# A nanobody interface with an addiction module antitoxin

The target, an addiction module antitoxin from Pseudomonadota (possibly one domain of it): MKKLESVPYDSADYLNTEEDVMAYLEACLEENDPEFFIYALGVVARSKGMTEISQRTGLGRESLYKSFGEGKHPRFETVYKVINALGLEFRLQPQAKGGIG

The starting binder, a 121-residue nanobody: QVQLVESGGGLVQPGGSLRLSCAASGRISRTDTLNWVRQPPGKGLEWVSGILLVTDSTTYADSVEGRFTIIRDNDKKMVYLQMTSLKTEDTAVYYCAKGAPPGYDGILEYEGQGTQVTVSS

Modelled complex:
């Protein structure tokens, strides 16, 4: 087994449109893993621009990086602010019948 | 848990073409990236190209943009690197690697032996 120590790659270009962002977030939600979703919000925030998200949320840039890293557990209020800053909103839906069938 | 097996390397002349294959098995999520990295003789590893599986969004290193194309076949869990206009500096061992989702820089993981590409007149 070989493991690369560090290979610089900039994946910011992967999420270029709002459609890309939504498809990515929806796929991340399908993992049914809250920590992974928190990480995914961090990815999307970085692709949009941390300065802009910082301004919209009123949170410092360094605070955003620390709150949405791997294995982090930000307060729900922080998650809510970031979702709104991304131009998104929470809506609750009943689970699809396929998950209960 | 994921297995990535590279193939398709060979000896070509400058200006030639090759298509590398990466067969993926095991746990692969749509939120993952699959990437090609290469190691030229006597040099460190460098990233070449990647694709985000959920969107098919692709990125390329400047040195290969316009010459290499990453292609995915979802039905066969295959990712290809179509290389054209090959140059001697493209000579390297090429590896297929799974990466964390976009925006989380870091370590690409690979387990294959790699596939040798040699571009020589």

The site on the target includes an N-terminal strand leading to Tyr9 and a helical surface, where Tyr14, Tyr24, Ala27, Cys28 and Phe36 offer nonpolar contact beside the acidic Asp20, Glu30 and Glu31. Residues are numbered sequentially along each chain, without an antibody numbering scheme.

All structures and outcomes here are computed predictions, and none comes from an experiment. Each round edits the binder and compares it with the baseline, the best design so far.

## The aromatic patch and the binder's long loop

Round 1. Once Ser29→Asp + Leu52→Phe is in the sequence, predicted affinity is lower. In the baseline, binder Ser29 hydrogen-bonds to target Glu31, and Leu52 rests against target Tyr14 and Tyr24. The variant cannot be placed reliably, so explanations are inferences: aspartate may repel the glutamate, and phenylalanine may fit poorly against the tyrosines.

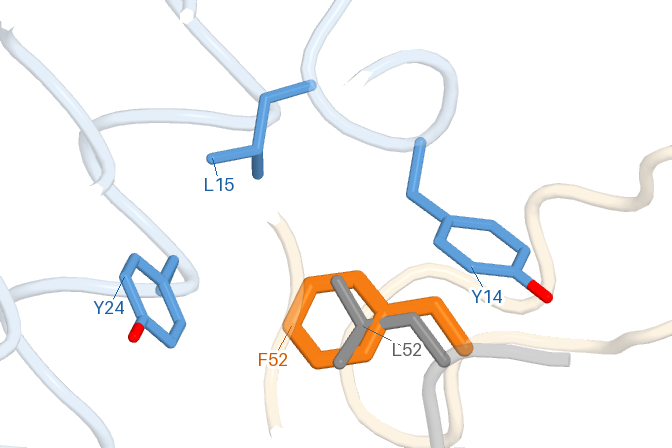
Leu52→Phe, with the old side chain in gray, the new one in orange, and target Tyr14, Leu15 and Tyr24 in blue. Dashes in these pictures mark polar contacts in a single prediction; only those that persist from model to model count as bonds in the text.

Round 2. Relative to the baseline, Leu52→Asp + Pro102→His makes the modelled interaction far weaker. The edits replace the leucine at the target's tyrosines and a proline lying against target Ser11, and no dependable binding geometry emerges. Burying a charge is generally costly, and removing proline can loosen a loop, so either could contribute.

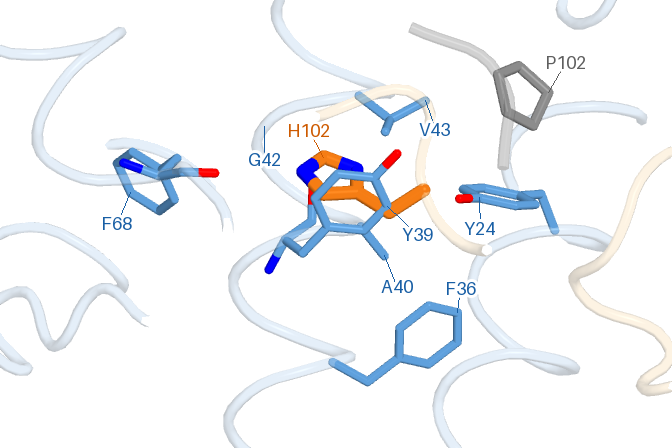
Pro102→His, with the variant laid onto the earlier design's pose, near target Tyr24, Phe36, Tyr39 and Val43.

Round 3. The variant Pro101→Leu + Asp105→Gly gives about the same predicted affinity. Binder Pro101 contacts target Tyr24 and makes a backbone hydrogen bond to target Tyr39, whereas leucine only grazes target Tyr9 and Tyr39. Binder position 105 contributes little in either model. A new hydrogen bond from binder Ser57 to target Asn16 may offset the losses. The baseline stays.

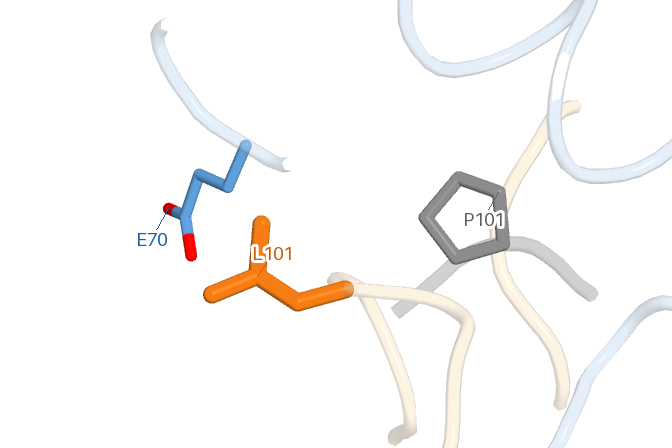
Pro101→Leu near target Glu70, with the old binder laid onto the new pose.

Round 4. One would expect the Thr33→Val + Thr55→Asp variant to bind far more weakly than the baseline. Binder Thr33 normally meets target Tyr14, and Thr55 meets target Asp20. The variant's placement is uncertain. Valine keeps threonine's shape, while aspartate would bring negative charges together, making it the likelier cause.

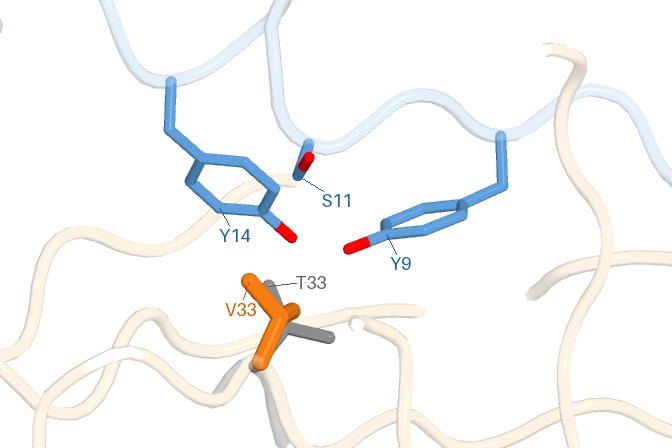
Thr33→Val beside target Tyr9, Ser11 and Tyr14.

Round 5. Leu52→Asp + Gly103→Thr renders the binder much less sticky in the prediction. No convincing complex forms. Aspartate again replaces a nonpolar contact with the target's tyrosines, and threonine may restrict the backbone through which binder Gly103 hydrogen-bonds to target Arg46.

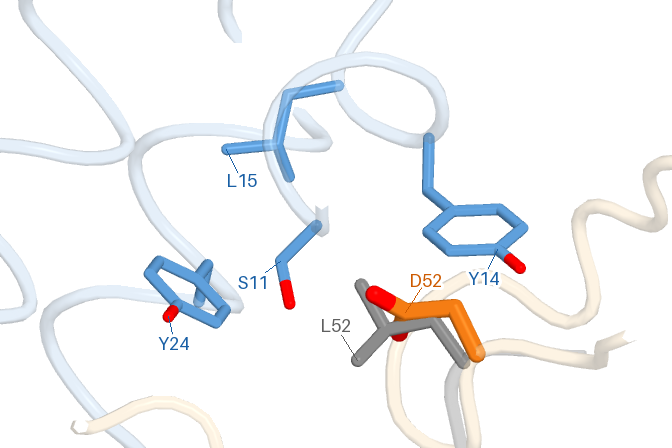
Leu52→Asp among target Ser11, Tyr14, Leu15 and Tyr24.

## The helical surface and its acidic residues

Round 6. With Ser29→His + Ser57→Ile, predicted target engagement is reduced. Histidine loses the hydrogen bond to target Glu31 and finds no lasting partner. Isoleucine lies against target Tyr14 and Asp20 but lacks the hydroxyl with which serine can bond to the Tyr14 backbone. The added packing apparently does not repay the lost polar contacts.

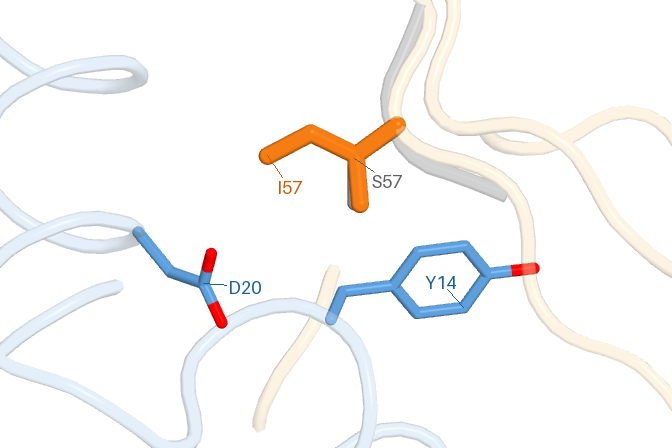
Ser57→Ile near target Tyr14 and Asp20, with the old binder laid onto the new pose.

Round 7. Once Ser29→Lys + Val54→Met is in place, affinity is predicted to fall. Binder Val54 sits against target Ala23, Tyr24 and Ala27, where a longer methionine may lack room. Lysine could in principle pair with target Glu31, the serine's partner, but the model is too uncertain to support such a bridge.

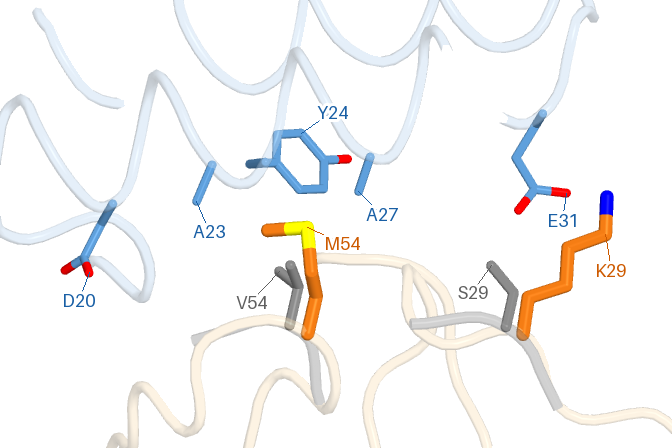
Ser29→Lys + Val54→Met with target Asp20, Ala23, Tyr24, Ala27 and Glu31.

Round 8. Relative to the baseline, Leu52→His + Pro102→Leu weakens the computed interaction. The original residues touch target Tyr14 and Tyr24, and target Ser11, respectively; the new contacts cannot be assigned. A flat, polar histidine may be a poor substitute for leucine, although the lost proline could matter too.

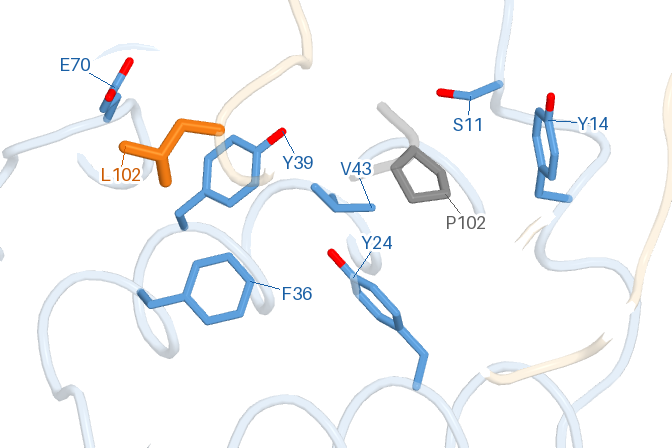
Pro102→Leu, with the variant laid onto the earlier design's pose, near target Ser11, Tyr24, Phe36 and Tyr39.

Round 9. The variant Thr33→Val + Thr59→Ser gives a predicted affinity gain and becomes the baseline. Valine exchanges a hydroxyl for a methyl group and touches target Tyr9 as well as Tyr14. Serine stays against target Tyr14 but gives up the hydrogen bond to it and the contact with target Asp13. Elsewhere in the binder, Trp47 reaches target Pro8, Ser57 bonds to target Asn16, and Pro102 moves from target Ser11 to Phe36.

A more nonpolar residue plausibly suits the tyrosine rings, though neither edit is tested alone. Valine's presence here also points toward Thr55→Asp as the trouble in round 4.

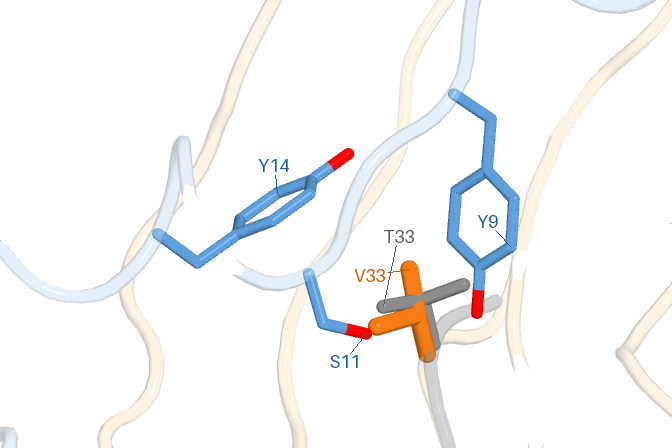
Thr33→Val with target Tyr9, Ser11 and Tyr14.

## From the N-terminal strand to the helices

Round 10. One would expect Ser59→Met + Glu109→Val to bind about as tightly as the new baseline, which is retained. Methionine touches target Asp13 in addition to Tyr14. Valine trades glutamate's contacts with target Met1 and Lys3 for glancing ones with Lys3 and Leu4, and binder Leu108 loses its backbone hydrogen bond to target Leu4. Gains and losses may roughly cancel.

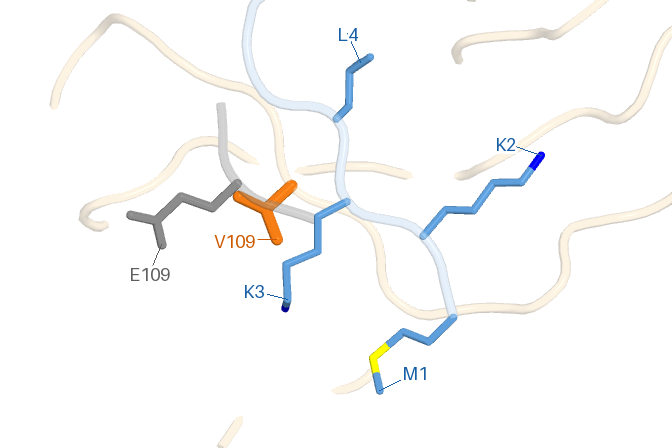
Glu109→Val beside target Met1, Lys2, Lys3 and Leu4.

Round 11. Ser29→Lys + Thr31→Ile leaves the binder with a far weaker predicted hold on the target. Binder Thr31 nestles against target Ala27, Cys28 and Phe36, and the larger isoleucine may crowd them. The serine that bonds to target Glu31 is also gone. Without a trustworthy structure, both explanations remain open.

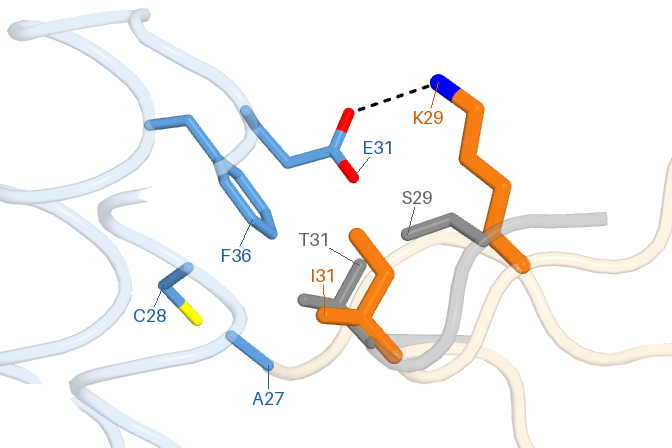
Ser29→Lys + Thr31→Ile with target Ala27, Cys28, Glu31 and Phe36.

Round 12. The effect of Thr55→Lys + Gly106→Met is reduced engagement in the model. Lysine exchanges threonine's contact with target Asp20 for a salt bridge to Glu19 and contact with Ala23. Where glycine only skims the target, methionine meets target Tyr9 and pairs its backbone with Val7. However, the binder shifts: its Val33 leaves target Tyr9, and its Val37 and Leu45 leave target Leu4. Attractive local contacts may come at the expense of the overall fit.

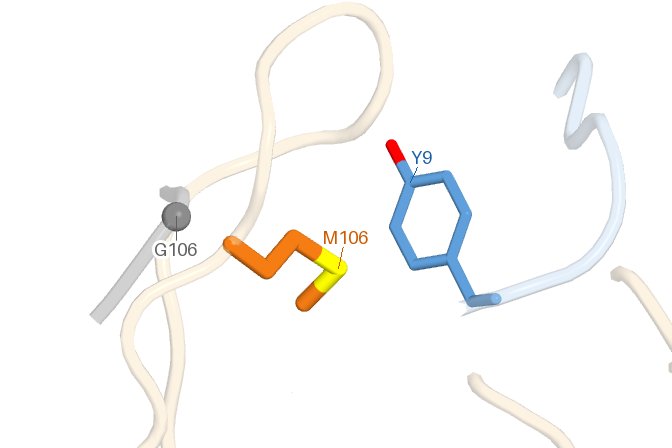
Gly106→Met beside target Tyr9.

Round 13. Once Asn35→Phe + Leu52→Tyr is introduced, predicted affinity is far lower. Binder Asn35 lies against target Tyr9, and Leu52 against target Tyr14 and Tyr24. The variant finds no well-defined position, perhaps because the added rings need more space than these tyrosines leave.

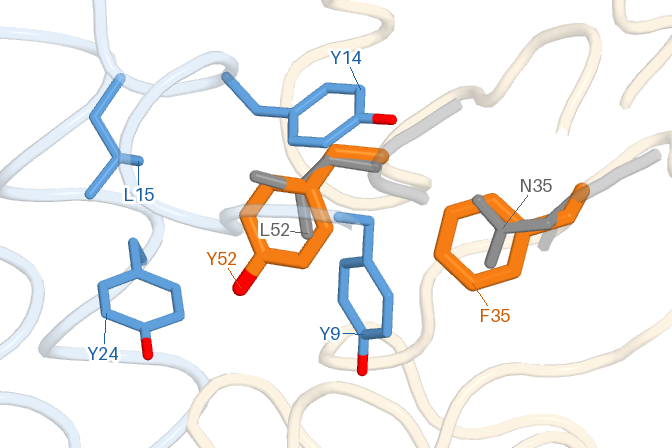
Asn35→Phe + Leu52→Tyr among target Tyr9, Tyr14, Leu15 and Tyr24.

Round 14. Relative to the baseline, Val33→Ile + Gly103→Ala makes the modelled interaction neither clearly stronger nor weaker. Isoleucine keeps the contacts with target Tyr9 and Tyr14 and adds Ser11. Alanine, like glycine, only brushes target Tyr9 and Phe36. These small additions seem tolerated, but are not carried forward.

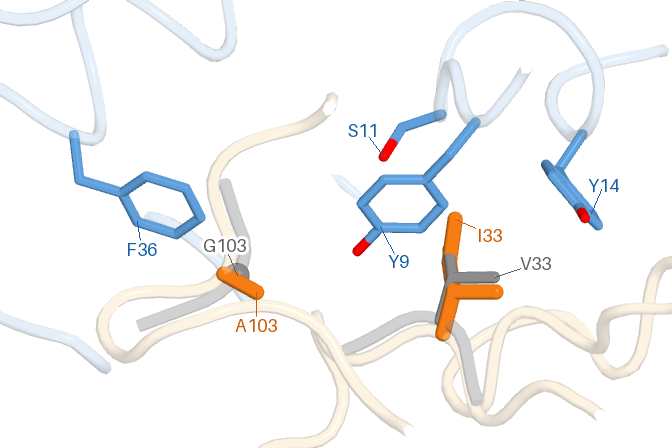
Val33→Ile + Gly103→Ala with target Tyr9, Ser11, Tyr14 and Phe36.

## Small binder residues and the strand contacts

Round 15. The variant Gly50→Met + Glu109→Leu gives a large predicted affinity loss. Binder Gly50 lightly touches target Tyr14, and Glu109 rests against target Met1 and Lys3. The new complex is too uncertain to interpret. Since a nonpolar residue at 109 is tolerated in round 10, crowding by methionine is the more plausible cause.

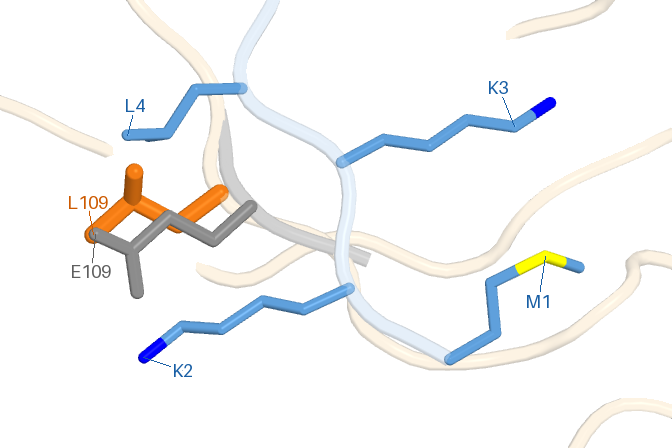
Glu109→Leu beside target Met1, Lys2, Lys3 and Leu4.

Round 16. One would expect the Thr31→Ala + Asp32→Ala variant to bind more tightly, and it becomes the baseline. Binder Ala31 keeps target Ala27 and Cys28 as neighbors and meets Tyr24 in place of Phe36. Position 32 has no stable target contact before or after. Binder Ser29 gains packing against target Glu31, and binder Asp105 against target Asp10. A smaller residue may sit more easily on the helix, and removing a negative charge may suit this acidic target, but the effects cannot be separated.

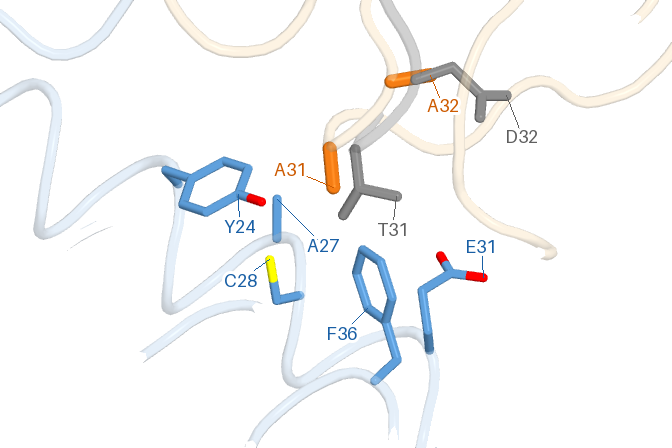
Thr31→Ala + Asp32→Ala with target Tyr24, Ala27, Cys28, Glu31 and Phe36.

Round 17. Ser57→Met + Glu109→Asp is predicted to render the binder less sticky. Aspartate turns a marginal contact into a salt bridge with target Lys3 and also touches Met1. Methionine stays against target Tyr14 but loses serine's hydrogen bond to its backbone. The same loss accompanies round 6, suggesting that this bond matters.

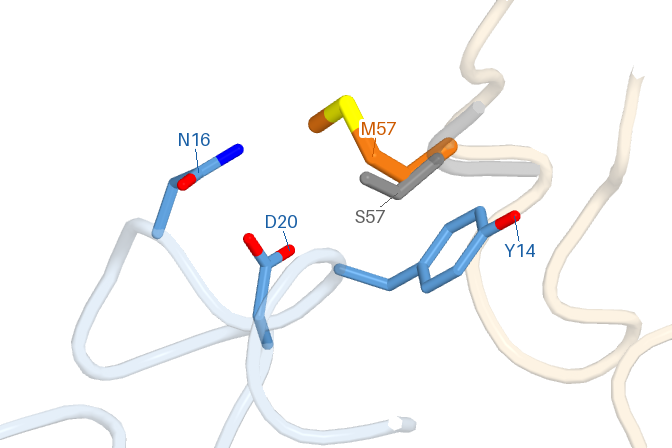
Ser57→Met near target Tyr14, Asn16 and Asp20.

Round 18. With Gly50→Arg + Gly106→His, computed engagement is reduced relative to the baseline. Arginine presses against target Tyr9 and Tyr14, where glycine makes little contact, and the backbone hydrogen bond at binder position 106 moves from target Tyr9 to Ser6. Binder Thr55 and Ser59 gain hydrogen bonds to target Tyr14, but binder Val33 loses contact with that residue, Asp105 its bond to target Tyr39, and Leu108 its contact with target Val7. The added bulk appears to displace useful interactions.

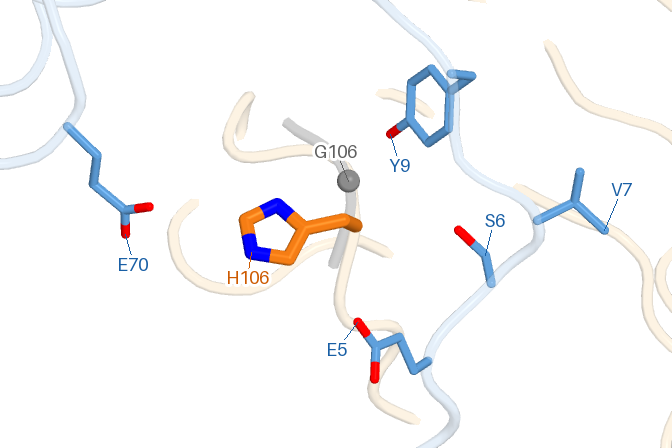
Gly106→His with target Glu5, Ser6, Val7, Tyr9 and Glu70.

## The interface as a whole

The best design is the round 16 variant, carrying Thr31→Ala + Asp32→Ala + Thr33→Val + Thr59→Ser. It is predicted to bind far better than the start, with moderate confidence in the modelled interface.

Its sequence: QVQLVESGGGLVQPGGSLRLSCAASGRISRAAVLNWVRQPPGKGLEWVSGILLVTDSTSYADSVEGRFTIIRDNDKKMVYLQMTSLKTEDTAVYYCAKGAPPGYDGILEYEGQGTQVTVSS

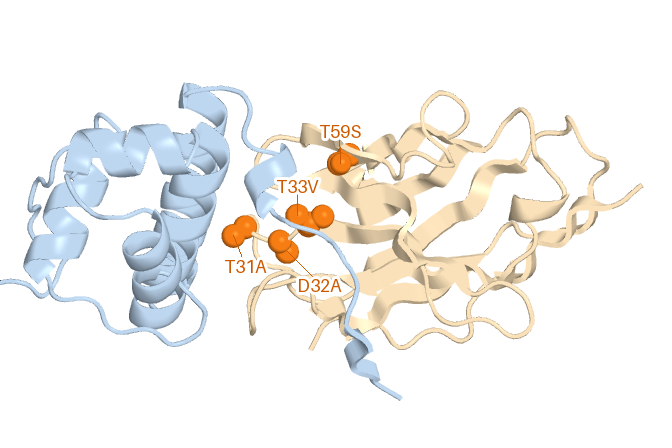
The final complex, with the target in pale blue, the binder in pale orange, and side chains that differ from the start as orange spheres.

The predictions favor compact, nonpolar binder residues on the target's aromatic and helical surface: alanine at 31 against Tyr24, Ala27 and Cys28, valine or isoleucine at 33 against Tyr9 and Tyr14, leucine at 52 against Tyr14 and Tyr24, and valine at 54 against Ala23 and Ala27. Alanine at 32 and serine at 59 accompany the gains, though their individual contributions are unknown.

Around this core, they favor serines at binder positions 29 and 57, bonding to target Glu31 and the Tyr14 backbone, and a neutral threonine at 55 beside target Asp20. In the best model, binder Arg27 and Arg30 pair with target Glu31 and Glu30. The binder's long loop holds target Tyr9 through the backbones of Ala100 and Gly106, while its Asp105 forms a salt bridge with target Arg46.

The predictions disfavor rings or charge at binder position 52, bulk at 31, 35, 50, 54 and 106, charge at 55, and replacement of the serines at 29 and 57. Because the edits come in pairs, these preferences are inferences, firmest where several variants agree, as at 29 and 52.